We start with a 64-residue helical minibinder that rests its second and third helices and its C-terminal tail against a stress responsive A/B barrel domain protein from Solobacterium.

The target sequence is: MIRHIVMFKLQAENHEESLKEAVTLAKTLTGLEEVASGEVVCNHKDADPTNYDFALVFDFVSFAALGAYQVHPEHLKLKALLKDKIQARSCVDYEI

The starting design is: MEEIEMTREELLELVKEFIEEYASEDEAERYYEYFAREVKDQDTFTREEVEELIEEVIFFMQPS

Predicted starting complex, target first:
Amino acid sequence: MIRHIVMFKLQAENHEESLKEAVTLAKTLTGLEEVASGEVVCNHKDADPTNYDFALVFDFVSFAALGAYQVHPEHLKLKALLKDKIQARSCVDYEI
Amino acid sequence: MEEIEMTREELLELVKEFIEEYASEDEAERYYEYFAREVKDQDTFTREEVEELIEEVIFFMQPS
């Protein structure tokens, strides 16, 4: 099993709206066949506001499934939404 | 009169070169299909439009 963790920091402009849209769309991706299990989590309101805004914690049965997810049409919608909204991104993939 | 940098065919060839540098063969076809659809209705592109599209291509090659 491969765990894919990606964290996003969104730009300040329209931040609350952008965050709501991104999280809502990201949550729909948890239902994709390629995703064995998935969770979208947000920085806690009481946490340091300079932390990343939200993260995807997605599990895949293989790197092949992860690759199929990356190019899935629904995932490409998320990439298109984020293109002009991201300040920072970080990713780690590891075997579980 | 707007300055023309390249045609749709030339732009898609450039897009393909970028995609092939970063993506596997299986991924490359799906990325190319996405961008070909994005530009299907425009015949020529300014330098600014080319730069914006190539920035998007590079952005798509990063994991999400």

Every structure and binding outcome here is a computed prediction, and none comes from an experiment.

On the binder's second helix, E27, R30 and Y31 gather around target V71, while Y31 and Y34 meet target L76. On the third helix, E56, F59 and F60 cover a patch that includes target K79, A80 and K83. The tail hydrogen bonds to target residues including Q70, H75 and R89. This design is our first running best, and each new design is made by editing whichever binder holds that place.

We begin with Y to S at position 34, F to R at 59, F to E at 60 and P to S at 63. The three rings cover the target around L76, K79 and K83, and the proline meets target R89 and C91. Predicted binding is reduced, and the binder has no reliable placement. Trading so much nonpolar surface for polar and charged groups is a likely cause.

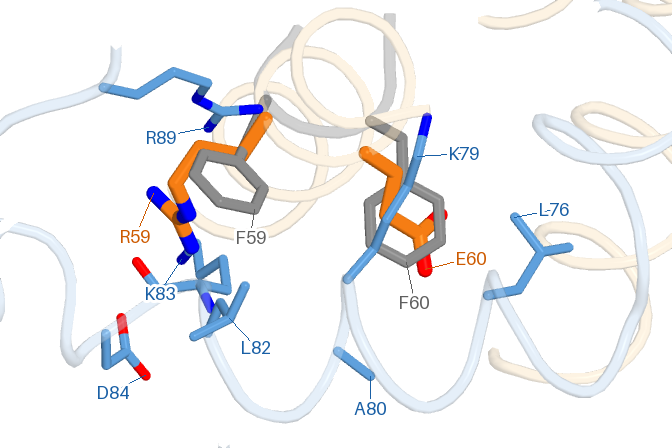
F to R at 59 and F to E at 60 are laid onto the earlier pose, with old side chains gray, new ones orange, and target residues, including L76, K79 and K83, blue. Each close-up shows one of several predicted models, with close polar atoms joined by dashes; the text counts only contacts that most of the models share.

Next come A to Q at position 36, E to L at 56, P to D at 63 and S to I at 64. A36 has no stable target contact, E56 touches target K83, P63 meets target R89 and C91, and S64 makes backbone hydrogen bonds to target Y69, Q70 and H75. Predicted binding is improved, and all four edits enter the running best. I64 keeps the bonds to target Q70 and H75 and nestles against F8, K79 and R89. L56 reaches target A80 as well as K83, and D63 touches target Q70, though F59 loses target I86. The added nonpolar contact probably helps, but no edit is isolated.

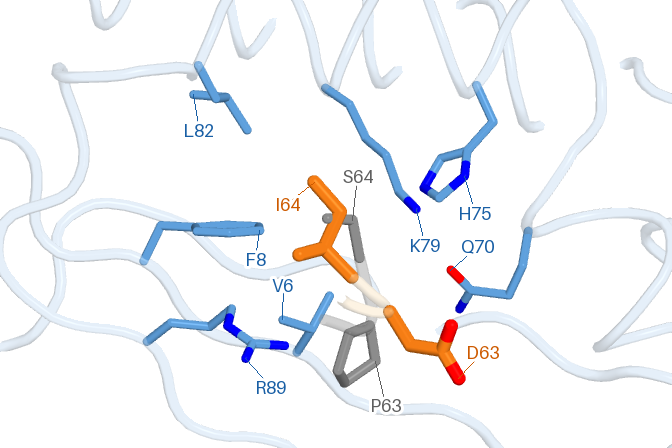
S to I at 64 and P to D at 63 appear with target F8, Q70, H75 and R89.

Now we take K to R at position 16, I to E at 58, F to I at 60 and I to S at 64. The first two have no regular target partner, F60 lies against target L76, K79 and A80, and I64 against target F8, K79 and R89. Predicted binding is greatly reduced, with no dependable pose. Serine presumably gives up the tail's packing, and a charge at 58 may disturb the binder's fold.

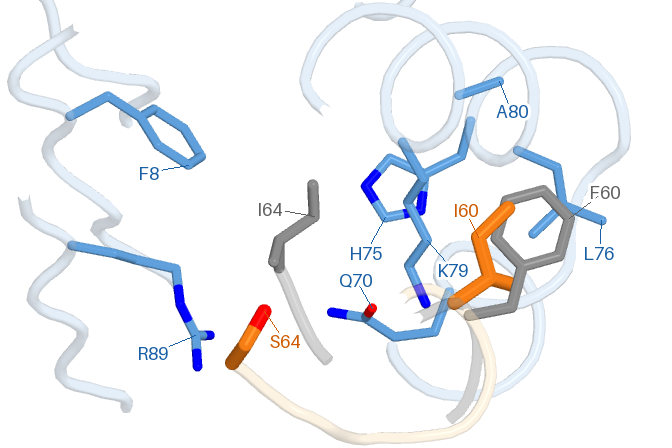
I to S at 64 and F to I at 60 are overlaid on the earlier pose, beside target F8, L76 and K79.

Consider K to L at position 16, Y to F at 34 and E to D at 55. K16 makes no lasting target contact, Y34 touches target L76, and E55 forms a salt bridge with target K83, near the like charge of target D84. The result is sharply reduced predicted binding. The placement is uncertain, so contacts cannot tell us which edit is responsible.

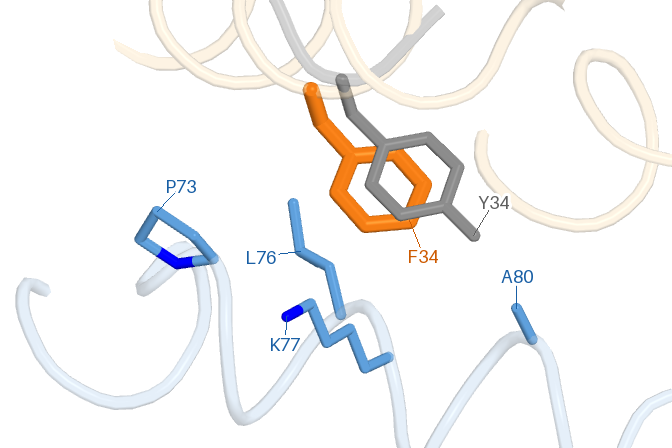
Y to F at 34 is shown with target P73, L76, K77 and A80.

Another design combines I to P at position 4, E to A at 13 and F to L at 60. Only F60 consistently meets the target, at L76, K79 and A80. Here predicted binding is reduced, and no clear pose emerges. The edits near the N-terminus could affect the fold, so we cannot single out the leucine.

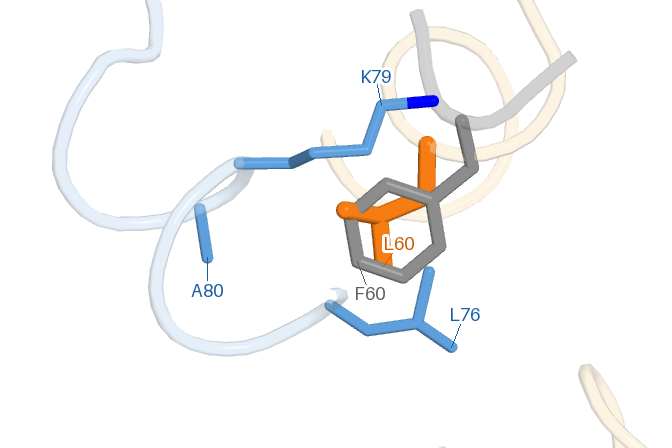
F to L at 60 is drawn with target L76, K79 and A80.

We turn to Y to T at position 31, E to D at 55 and I to D at 64. Y31 spans target V71 and L76, E55 pairs with target K83, and I64 reaches target F8. Predicted binding is strongly reduced, leaving the pose in doubt. Threonine may be too short to replace the ring, and aspartate would bring a charge to a partly nonpolar site.

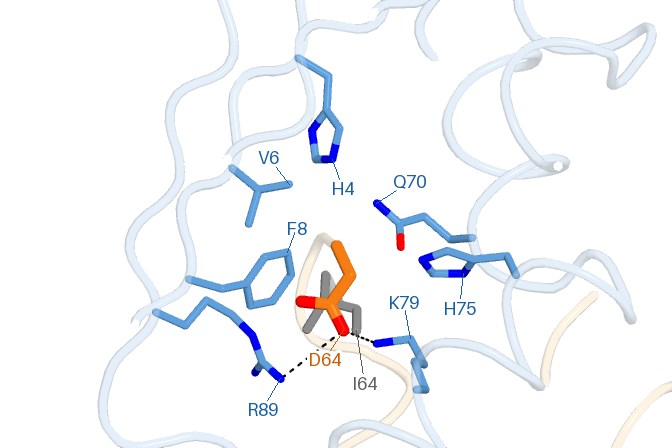
I to D at 64 appears among target H4, V6, F8, K79 and R89.

What about R to A at position 30 with E to D at 55? The arginine leans on target V71, and the glutamate bridges to target K83. Predicted binding is essentially unchanged, so the running best stays. A30 still touches target V71, D55 only grazes target K83, and D63 loses its contact with target Q70. The salt bridge seems dispensable here, perhaps because nearby target D84 offsets its benefit.

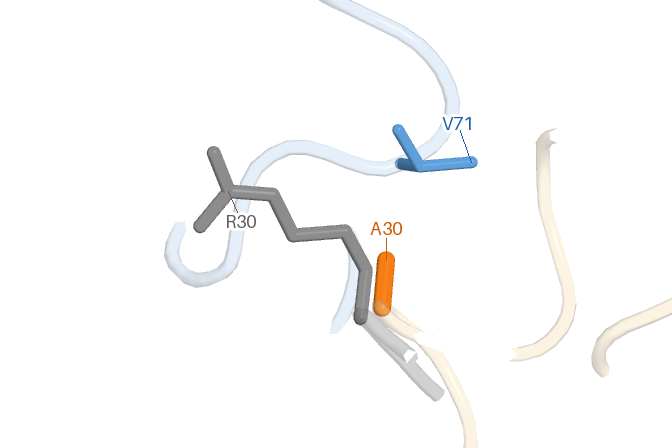
R to A at 30 is shown beside target V71.

Our next pair is Y to W at position 34 and Q to M at 62. Y34 rests on target L76, and Q62 makes a backbone hydrogen bond to target K79. This design has much reduced predicted binding and cannot be placed with confidence. Tryptophan may be too bulky, or methionine may suit the tail's polar surroundings poorly.

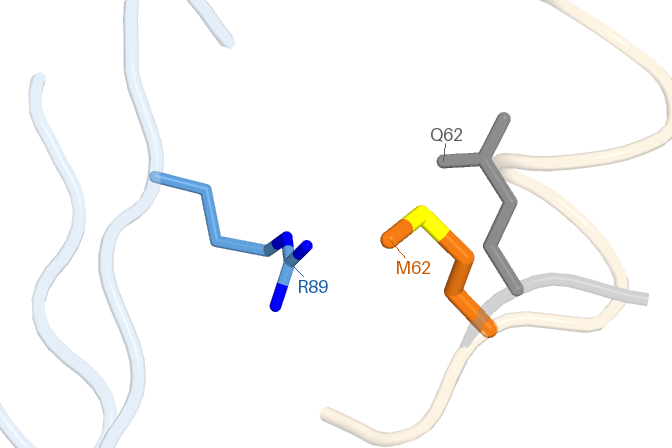
Q to M at 62 is shown beside target R89.

Then we have E to I at position 27, R to H at 30, Y to W at 34 and F to W at 59. The first two touch target V71, Y34 touches target L76, and F59 lies along target K79 and K83. Predicted binding is reduced. Without a trustworthy pose, crowding by the larger rings is only a guess.

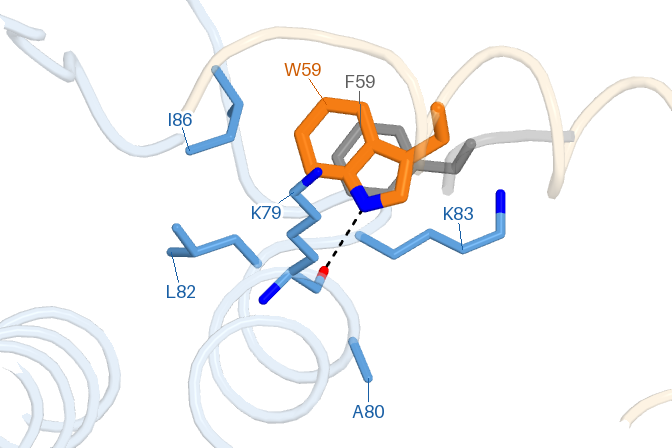
F to W at 59 appears with target K79, L82, K83 and I86.

Take E to Y at position 27, E to V at 55 and I to R at 64, where the old residues' target partners include V71, K83 and F8, respectively. Predicted binding is reduced by a wide margin, and the pose is unresolved. One plausible problem is that arginine brings positive charge toward target K79 and R89.

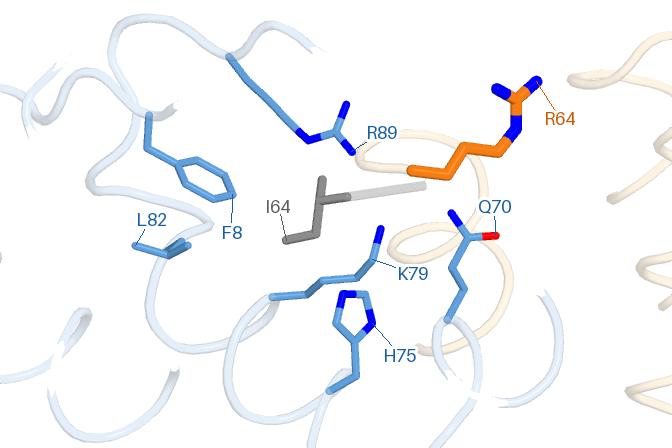
I to R at 64 is drawn with target F8, Q70, K79 and R89.

Now come E to D at position 52, E to D at 55 and F to L at 60. E52 brushes target K83, E55 forms the salt bridge to it, and F60 covers target L76, K79 and A80. Predicted binding is improved, and the running best takes all three edits. L60 keeps the ring's partners and the backbone hydrogen bond to target K79. D52 has no stable contact, and D55 only skims target K83. Leucine evidently can fill this site, although the contacts do not explain the gain.

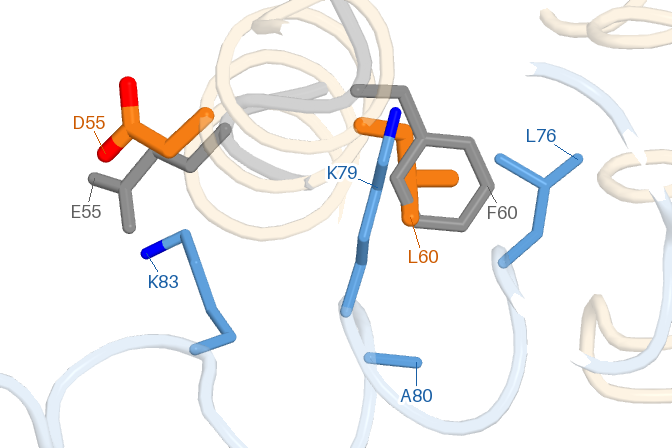
F to L at 60 and E to D at 55 appear with target L76, K79, A80 and K83.

From there we try Y to F at position 31, Q to N at 62 and I to S at 64. Y31 contacts target V71 and L76, Q62 hydrogen bonds to target K79 and R89, and I64 sits against target F8, K79 and R89. Predicted binding is greatly reduced, with no convincing placement. Shortening two tail side chains may cost both packing and a hydrogen bond.

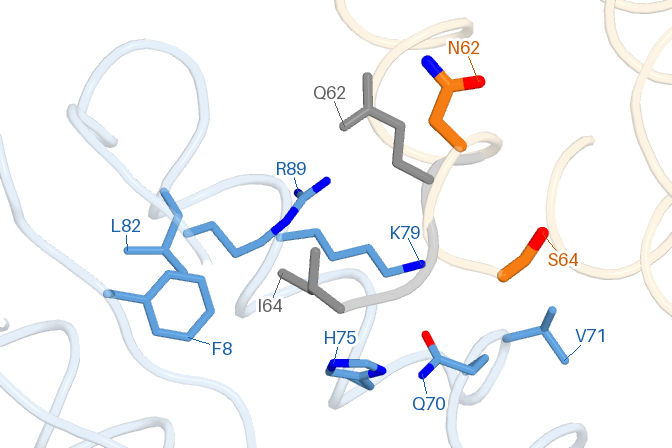
I to S at 64 and Q to N at 62 are overlaid on the earlier pose, near target F8, K79 and R89.

The next design has F to V at position 59, Q to R at 62 and I to L at 64. F59 touches target K79, K83 and I86, while both tail residues engage target K79 and R89. We see heavily reduced predicted binding and an uncertain pose. Valine lacks the ring's reach, and arginine may be repelled by this positive patch.

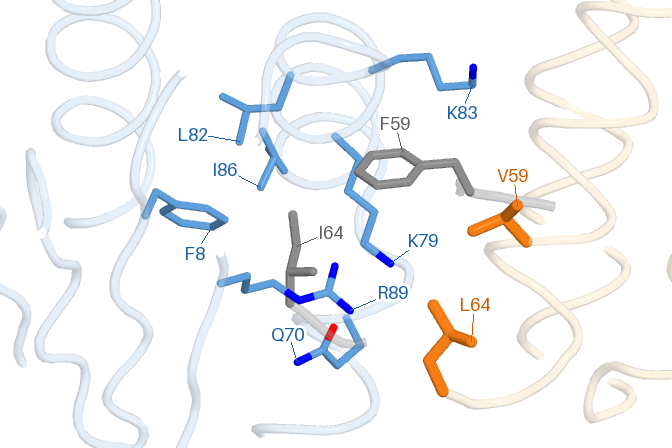
I to L at 64 and F to V at 59 are laid onto the earlier pose, with target F8, K79, K83 and I86.

Consider A to S at position 23 and Y to F at 34. A23 lies in a loop without a regular target partner, and Y34 now touches target L76 and K77. Predicted binding is greatly improved, and both edits join the running best. F34 keeps those contacts and adds target A80, while S23 gains none. Losing the hydroxyl may let the ring settle onto this nonpolar patch. Yet the same edit appeared earlier in a design with sharply reduced predicted binding, so the accompanying residues matter, and the serine may contribute.

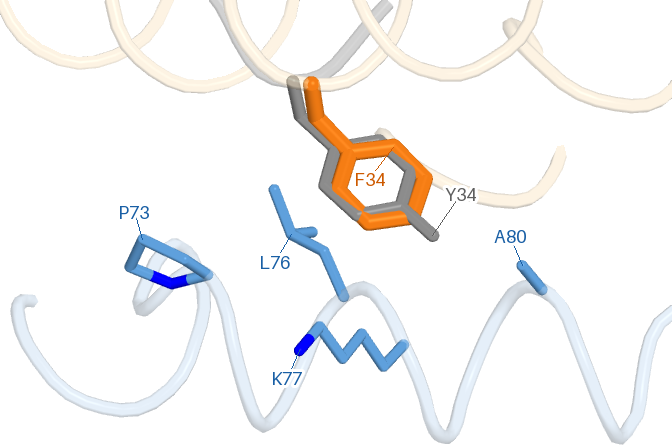
Y to F at 34 appears beside target P73, L76, K77 and A80.

We move to R to A at position 30 and E to D at 48. R30 touches target V71, and E48 has no consistent target contact. Predicted binding is strongly reduced. A30 still meets target V71, but the tail loses hydrogen bonds from Q62 to target R89 and from the I64 backbone to target H4. Alanine at 30 was tolerated before, so the effect may be indirect and depend on context.

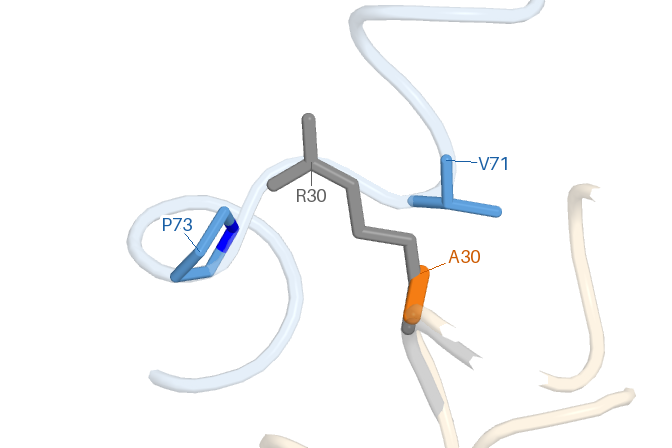
R to A at 30 is drawn with target V71 and P73.

Next are R to H at position 30, D to L at 52, D to E at 55 and F to Y at 59. R30 meets target V71, D52 now has a backbone hydrogen bond to target K83, D55 grazes that lysine, and F59 spans target K79, L82, K83 and I86. Predicted binding is much reduced. H30 keeps its contact, L52 has none, and E55 restores the salt bridge. Y59 hydrogen bonds to the backbone of target K79 but leaves L82 and I86. Elsewhere, F34 loses target A80, L60 loses target L76, and Q62 loses its bond to target R89. The new polar contacts may come at the expense of overall fit.

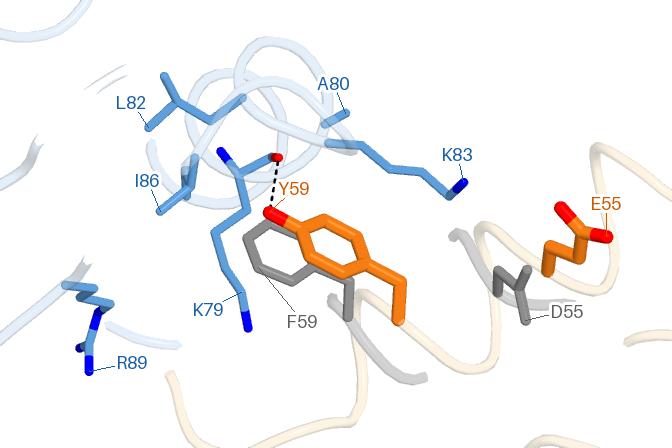
F to Y at 59 and D to E at 55 appear with target K79, L82, K83 and I86.

Another design brings R to A at position 30, F to I at 34, E to D at 48 and I to M at 54. R30 touches target V71, F34 covers target L76, K77 and A80, and the others lack stable target contacts. Predicted binding is sharply reduced, and no reliable pose results. Branched isoleucine may replace the flat ring poorly, but the edits at 30 and 48 already gave a large loss together.

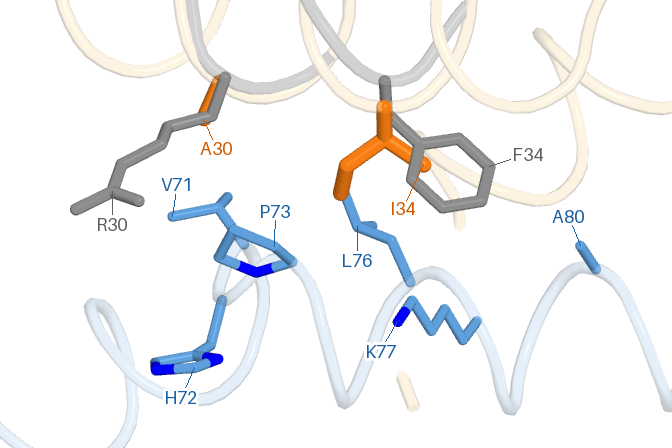
F to I at 34 and R to A at 30 are overlaid on the earlier pose, beside target V71, L76, K77 and A80.

The overall best is therefore the design that added S23 and F34, which also carries Q36, D52, D55, L56, L60, D63 and I64. Its predicted binding is greatly improved over the start, and its interface is modelled with confidence.

Its sequence is: MEEIEMTREELLELVKEFIEEYSSEDEAERYYEFFQREVKDQDTFTREEVEDLIDLVIFLMQDI

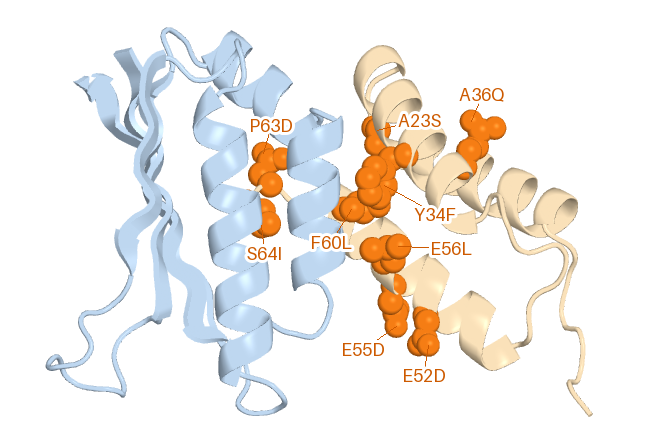
The whole final complex shows the target in pale blue and the binder in pale orange, with side chains that differ from the start as orange spheres.

So what does this target want? The predictions favor nonpolar side chains over its surface from L76 to I86: phenylalanine at binder positions 34 and 59, and leucine at 56 and 60. Beside them, binder Y31 spans target V71 and L76, with binder E27 and R30 also meeting that valine. In the tail, they favor glutamine at 62 for its hydrogen bond to target R89, and isoleucine at 64, which reaches target F8 while its backbone bonds to target H4, Q70 and H75.

Because the edits came in groups, these preferences are inferences. With that caution, the predictions argue against polar or charged residues at 64, tryptophan or serine at 34, and replacing F59 or Q62. They also give little reason to pursue a salt bridge from position 55 to target K83, especially at the cost of nonpolar packing or the tail's hydrogen bonds.